The binder covered a largely helical surface of the retrotransposon gag domain-containing protein from Austropuccinia psidii MF-1. Aromatic and aliphatic side chains lay there among charged ones, and a loop near the target's N-terminus formed one edge of the site.

Target sequence: MFQEDFNIPDELIVGKLHSLFTRTTNEWYYKISQDHGKNDWPWWKSEVIAKRANNSWRFKMENAFESAIFNSEKDKPLTWFLKQKDRLSAFHSDLSDSMINMKRLRRCGGELEHAIKFRCVEPCSSEDYINAMEDIITR

Starting minibinder, 82 residues: SATQEDLDALSEDDKLEVLFEAVEVIDNFIKAWKASGAPKNAASFILGLRDFIEENKDGLMPETVFALYSVADALTDHYFNN

The two are predicted to dock like this:
């Protein structure tokens, strides 16, 4: 058994991800088999990432961002903030941190946005806004 | 903690978000692991992956954490439970 011969088990990683997502990953999983002959990690991740850059995906992310109003009964502030940032990055490039924060706050609903802004004196980080959100919703 | 049922219940768009998060974490881990001085064997890779997930889980959707540990468990099963 040679210590120096370990190879990253690409096909196991790709295969397991496919098994967790099934229908969602069918296109990539079978395309690799047809085009590349094996499910190596660099090729598979590149194809998945290319899906994220797709124009249809960008429009879906824009719609998801605009329609996702923060709901304190269902959403956690940190997770929601990160998810909305990921959505923004799909259809906006090169936004400053302050612009990303402003756009996310505007999806919190008028009362919550106002309450957050009252608690946070500029300049505020994402962490400051998330902490304010958590304080407000736990009251 | 999230389960397969929780992942299956997500919308397709949310499943894609989970997939993209998982892919990014795994890719970042592989890059860091290759650059480290860690022994290049299955145990080092799997233990490193589990540690990396723990270090990063607070910024991830719960379904992403589930998916990442499922990958780590599959690797453990392959190398150590045959």
């Amino acid at each position: 058994m040679f210590q120096e011969d370990f190879n990253i088990p690409d096909e196991l990683i790709v295969g397991k991800l496919h098994s967790l997502f099934t229908r969602t990953t069918n296109e990539w999983y079978y395309k690799i088999s047809q085009d590349h002959g094996k499910n190596d990690w660099p090729w598979w991740k590149s194809e998945v990432i290319a899906k994220r850059a797709n124009n249809s995906w960008r429009f879906k992310m824009e719609n998801a961002f605009e329609s996702a109003i923060f709901n304190s009964e269902k959403d956690k502030p940190l997770t929601w903030f990160l998810k909305q940032k990921d959505r923004l990055s799909a259809f906006h490039s090169d936004l400053s941190d302050s612009m990303i924060n402003m756009k996310r706050l505007r999806r919190c609903g008028g009362e919550l946005e106002h309450a957050i802004k009252f608690r946070c004196v500029e300049p505020c980080s994402s962490e400051d806004y998330i902490n304010a959100m958590e304080d407000i919703i736990t009251r | 903690s999230a389960t397969q049922e929780d992942l299956d219940a997500l919308s397709e768009d949310d499943k894609l978000e989970v997939l993209f998060e998982a892919v990014e974490v795994i890719d970042n881990f592989i890059k860091a692991w290759k650059a480290s001085g860690a022994p290049k064997n299955a145990a080092s890779f799997i233990l490193g992956l589990r540690d990396f997930i723990e270090e990063n889980k607070d910024g991830l959707m719960p379904e992403t954490v589930f998916a990442l540990y499922s990958v780590a468990d599959a690797l453990t099963d392959h190398y150590f439970n045959n």

The binder met this surface mainly through its second and fourth helices. Each step mutated the best design so far, the incumbent, and was compared with it. All structures and binding outcomes were computed, and none was measured in an experiment.

## Step 1: K34Y

The binder carrying K34Y matched the starting design in predicted binding. On helix 2, tyrosine rested against target I8 as lysine had, suggesting that either a ring or a hydrocarbon stem could serve. Binder E17 gained a salt bridge to target R52, but the starting design remained the incumbent.

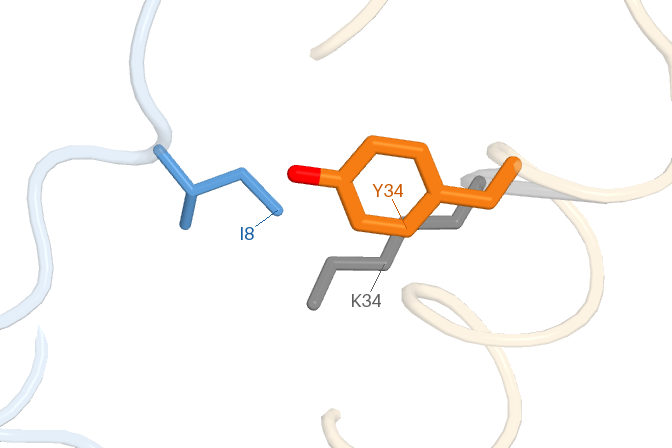
K34Y beside target I8, with the old side chain in gray, the new one in orange and the target in blue. Only one of the repeated predictions is pictured each time, with dashes for its possible hydrogen bonds; the discussion ignores those that don't recur across predictions.

## Step 2: L19N

Predicted binding strength for the L19N variant was lower than for the incumbent. From helix 2, leucine had reached target F21, T25, W28, W44 and V48. Asparagine kept only F21 and V48 of these, and the binder shifted. A polar amide probably suited this hydrophobic patch poorly, and leucine stayed.

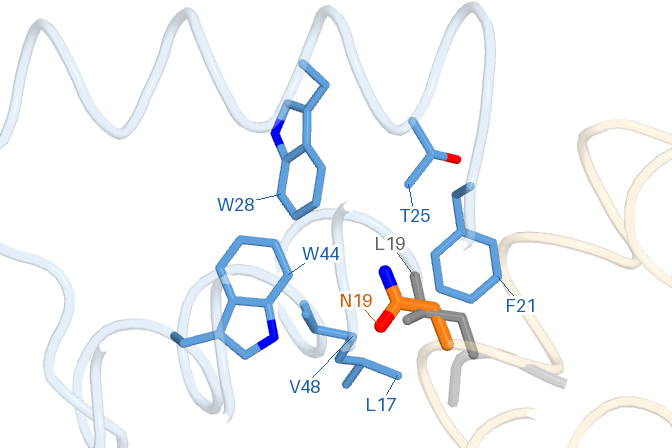
L19N among target L17, F21, T25, W28, W44 and V48.

## Step 3: L7K and D14H

The prediction for L7K with D14H was a probable, and large, impairment. Binder L7 on helix 1 had lain against target L20 and F21, while binder D14 on helix 2 had no steady partner. The variant could not be placed reliably and was dropped. A charge at a nonpolar contact was a plausible cause, though neither mutation was tested alone.

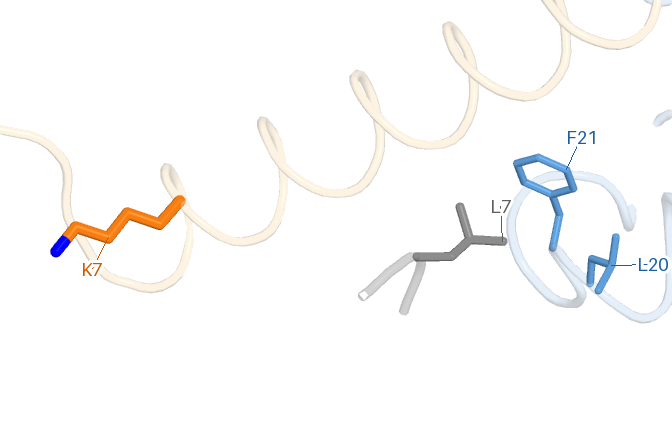
L7K near target L20 and F21, with the variant laid onto the earlier pose.

## Step 4: E21N

Taken on its own, E21N appeared to favor binding in the model. Glutamate at this helix 2 position had made no lasting contact, whereas asparagine hydrogen-bonded to target D86. Binder D13 also gained contacts with target W57 and K60. A neutral hydrogen-bond donor probably made a better neighbor for a carboxylate than another acid had. The variant became the incumbent.

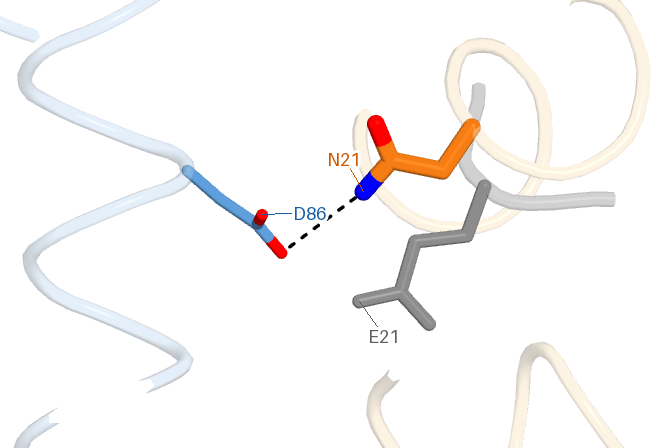
E21N beside target D86.

## Step 5: L47K

With L47K, the binder was predicted to hold the target about as well as the incumbent did. Neither leucine nor lysine at this helix 3 position engaged the target steadily, which may explain the indifference. The mutation was not kept.

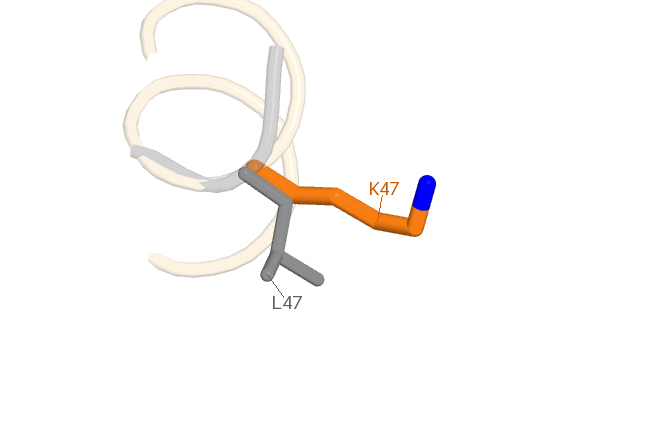
L47K, with no target residue close enough to be drawn.

## Step 6: E12Y and A67G

Computed binding strength for the variant with E12Y and A67G seemed level with the incumbent's. On helix 2, tyrosine replaced glutamate's hydrogen bond to target T24 with packing against the same residue, perhaps an even trade. On helix 4, alanine and glycine both only grazed target L20. Neither mutation went forward.

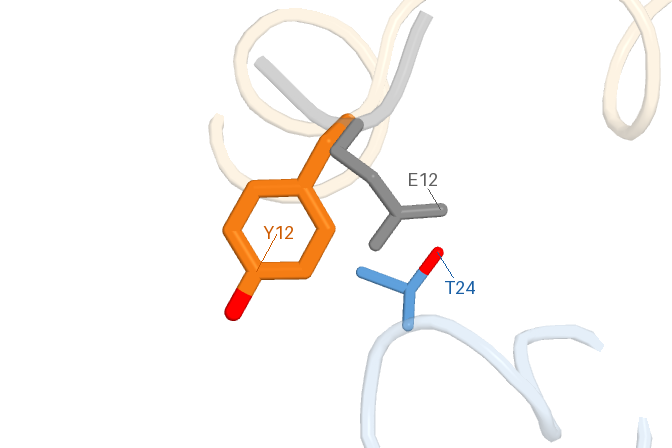
E12Y beside target T24.

## Step 7: K31F

K31F was a probable impairment to predicted binding and was discarded. Lysine on helix 2 had sat near the like charge of target K45, and phenylalanine removed that pairing without finding a partner. Farther away, binder D13 lost its contacts with target W57 and K60. The local contacts did not explain the decline.

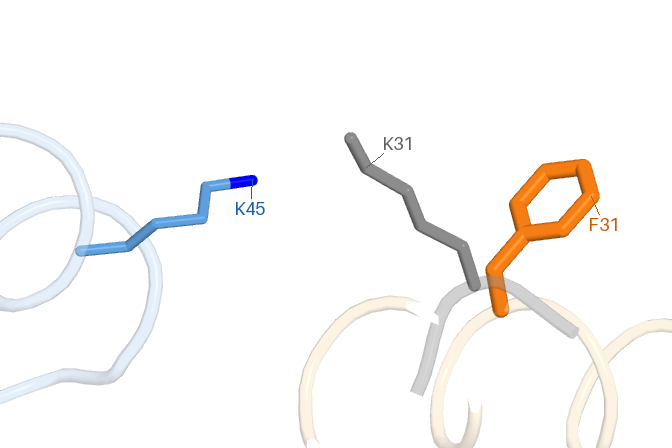
K31F near target K45.

## Step 8: K34R and F66L

Taken as a pair, K34R and F66L appeared to favor modelled binding, and both entered the incumbent. Arginine on helix 2 only brushed target I8, where lysine had packed, and leucine on helix 4 gave up phenylalanine's contact with target L20. These thinner contacts did not account for the gain, and neither mutation could be credited separately.

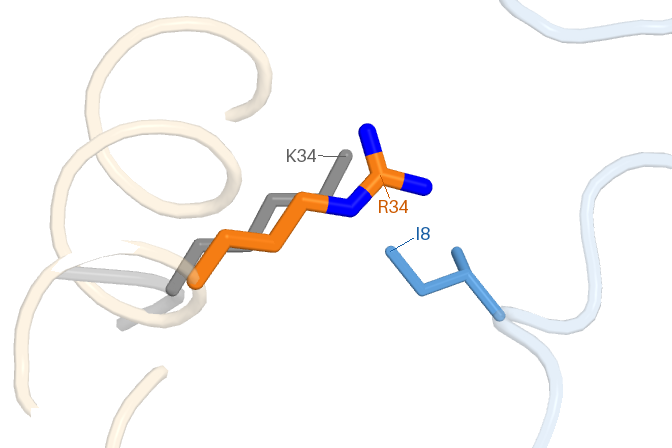
K34R beside target I8.

## Step 9: F20Q

The binder carrying F20Q fell far short of the incumbent in predicted binding. The phenylalanine on helix 2 had nestled among target W28, V48, K51, R52 and W57. Glutamine merely skimmed target V48 and K51, and the pose moved. This mix of rings and hydrocarbon stems apparently needed a broad nonpolar partner, and phenylalanine was retained.

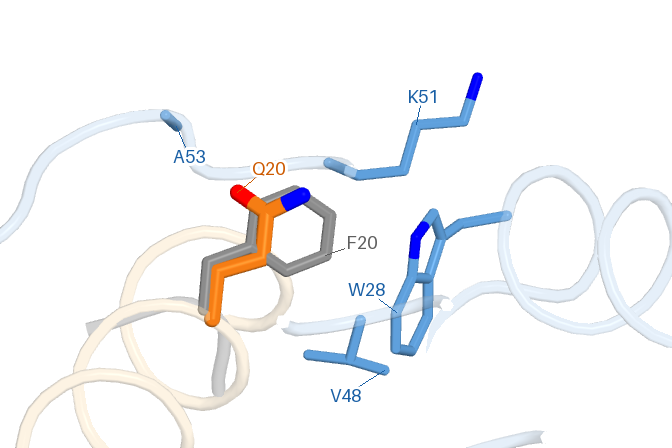
F20Q near target W28, V48, K51 and A53, with the old binder laid onto the new pose.

## Step 10: E17A

Predicted binding strength for the E17A variant was higher than for the incumbent, which it replaced. Glutamate on helix 2 had leaned on target W57 and D86, bringing two negative charges together. Alanine made only light contact with target W57, M61 and D86. Relief of repulsion probably outweighed the loss of salt bridges from binder D13 and D14 to target K60 and K83, respectively.

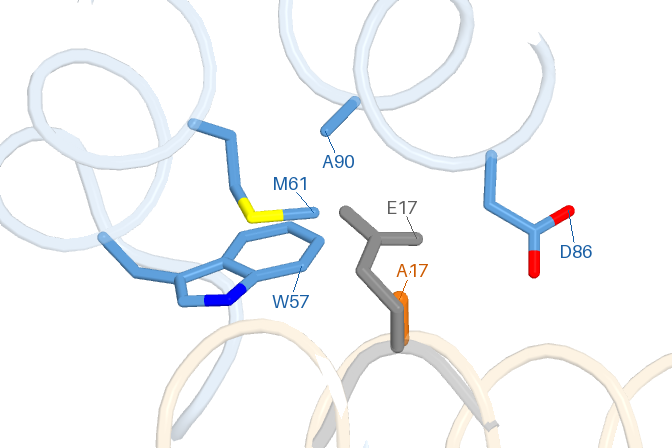
E17A among target W57, M61, D86 and A90.

## Step 11: Y79K

For Y79K, the model indicated a probable impairment. Tyrosine on helix 4 had covered F6 and P9 in the target's loop, while lysine found no stable contact. A flexible, charged chain was probably a poor substitute for a flat face against those rings, and tyrosine stayed.

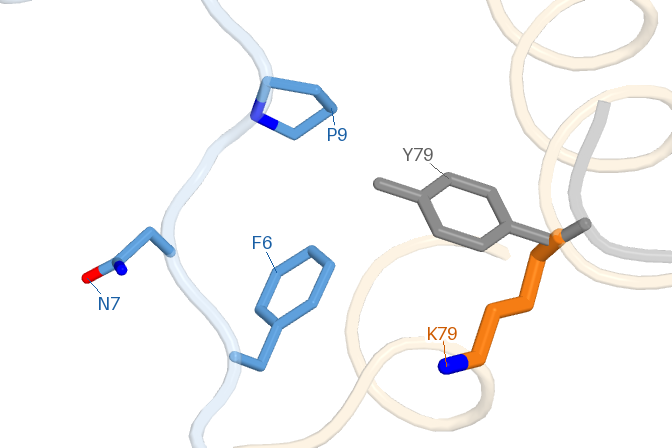
Y79K near target F6, N7 and P9.

## Step 12: L16I

On its own, L16I appeared to disfavor predicted binding strongly and was rejected. Leucine on helix 2 had spanned target T24 and W57, whereas isoleucine lay against target R52, A53 and W57. The hydrogen bond from binder E12 to target T24 also disappeared. Since the two side chains are isomers, shape was the likely cause, with branching next to the backbone redirecting the packing.

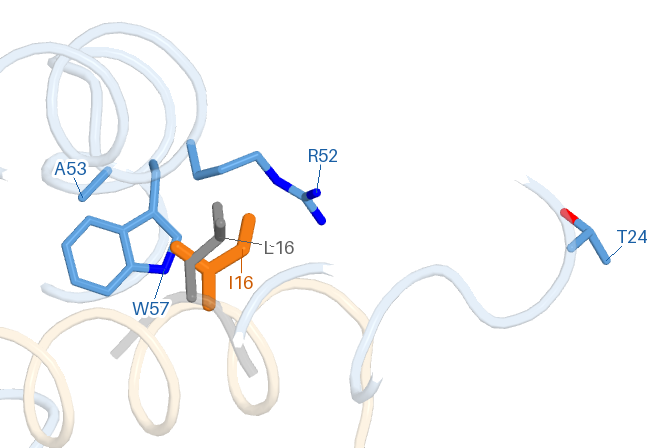
L16I among target T24, R52, A53 and W57.

## Step 13: D27S and Y79I

The binder carrying D27S and Y79I was predicted to underperform the incumbent by a wide margin. Serine on helix 2 preserved aspartate's hydrogen bond to target W41 but lost its salt bridge to target K45. Isoleucine on helix 4 kept contact with target F6 but not P9. Either loss could have contributed, and both mutations were dropped.

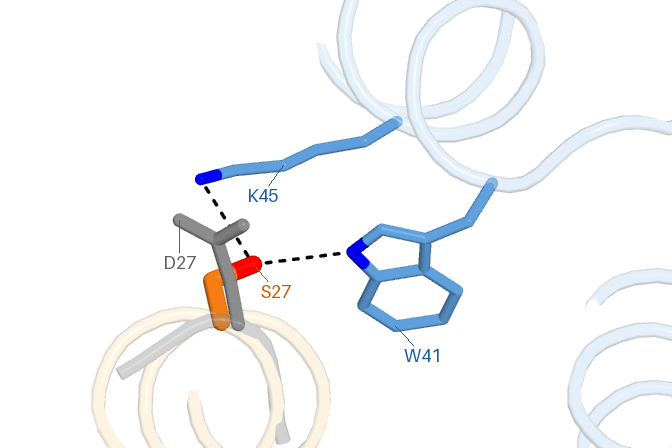
D27S beside target W41 and K45.

## Step 14: N41T and M61K

Modelled binding strength with the loop mutations N41T and M61K was far lower than for the incumbent, which stood. Threonine, like asparagine, scarcely reached target F6. Methionine had rested on target L82, K83 and D86, and lysine lost the K83 contact while forming a salt bridge to D86. That new ion pair did not rescue the variant, and the damage could not be assigned to either mutation.

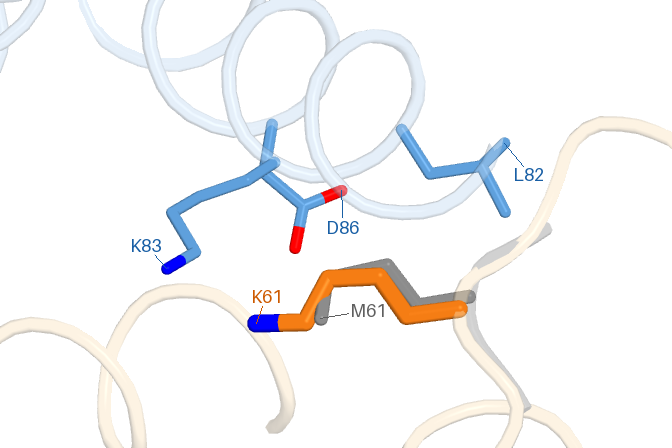
M61K near target L82, K83 and D86.

## Step 15: L7F and L16I

L7F with L16I was computed to be a probable severe impairment, and neither was kept. Phenylalanine on helix 1 maintained leucine's contacts with target L20 and F21. Isoleucine on helix 2 again left target T24 for R52 and A53, and binder E12 again lost its hydrogen bond. L16I alone had been enough for a large decline, so the effect of L7F remained unknown.

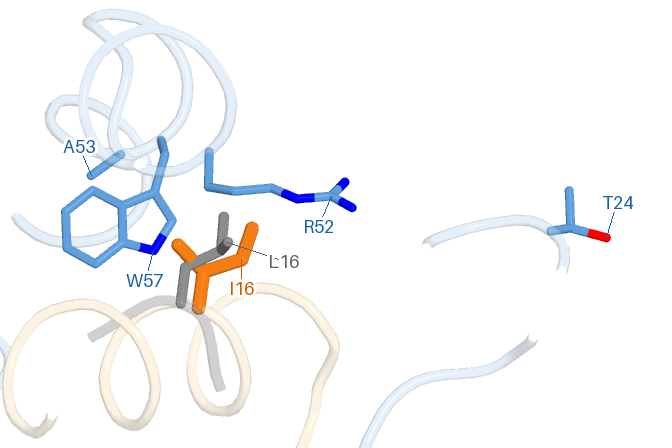
L16I in the double mutant, among target T24, R52, A53 and W57.

## Step 16: H78W

By itself, H78W appeared to disfavor binding in the prediction. Histidine on helix 4 had touched target L12, and tryptophan extended to target F6 and P9 as well. Binder Y79, however, lost those same two partners. The larger ring seemed to displace a useful neighbor, and histidine was retained.

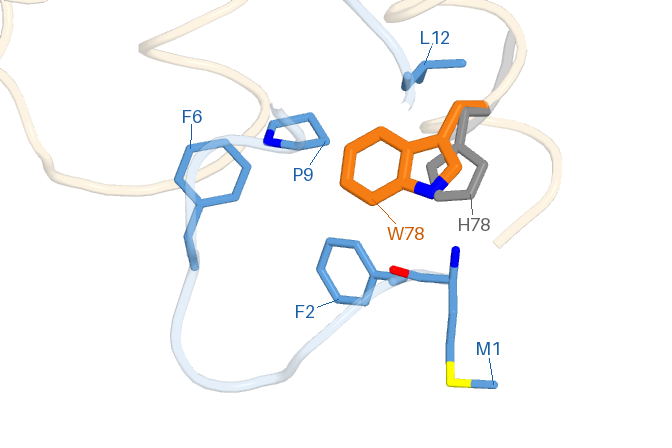
H78W among target M1, F2, F6, P9 and L12.

## Step 17: K40F

The binder carrying K40F equalled the incumbent in computed binding and was not adopted. Lysine in this binder loop had made glancing contact with target E4 and F6, and phenylalanine only grazed the latter. The position was probably too peripheral for a ring to add useful packing.

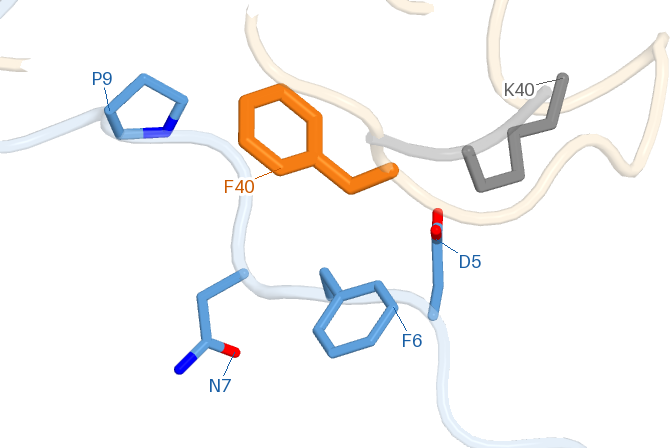
K40F near target D5, F6, N7 and P9.

## Step 18: Y79L

Expected binding strength for the Y79L variant was lower than for the incumbent, which was kept. Like lysine before it, leucine on helix 4 lost tyrosine's contacts with target F6 and P9. Binder E12 also lost its hydrogen bond to target T24. Hydrophobicity alone seemed insufficient without the reach and flat face of the ring.

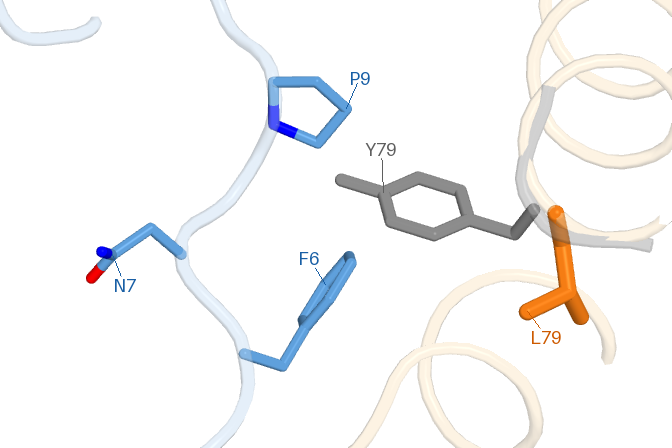
Y79L near target F6, N7 and P9.

## The resulting design

The best design was the incumbent from step 10, carrying E17A, E21N, K34R and F66L. It was predicted to bind far better than the starting design.

Final sequence: SATQEDLDALSEDDKLAVLFNAVEVIDNFIKAWRASGAPKNAASFILGLRDFIEENKDGLMPETVLALYSVADALTDHYFNN

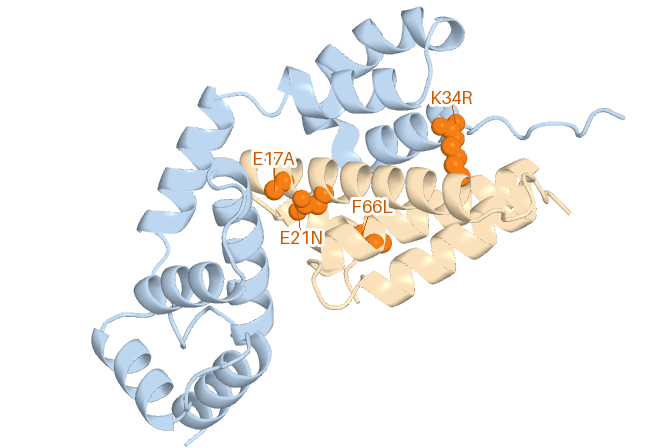
The whole final complex, with the target in pale blue, the binder in pale orange and the side chains that differ from the start as orange spheres.

## What the target favored

The predictions favored a closely fitted nonpolar face on binder helix 2: leucine at position 16 between target T24 and W57, leucine at 19 against target F21 and V48, and phenylalanine at 20 against target V48, R52 and W57. On helix 4, they preferred tyrosine at 79 over target F6 and P9, with no bulky competitor at binder position 78.

Near target D86, neutral binder residues fared better than acids, with a small alanine at 17 and a hydrogen-bonding asparagine at 21. Paired mutations gave more tentative support to keeping binder L7 against target L20 and F21, binder D27 paired with target K45, and binder M61 beside target L82. Binder K31 and the combination of R34 and L66 were also favored, for reasons the contacts left unclear.

The changes to avoid, by these predictions, were polar replacements in the binder's hydrophobic contacts, branching next to the backbone at its position 16, loss of its aromatic ring at 79, and negative charge facing target D86.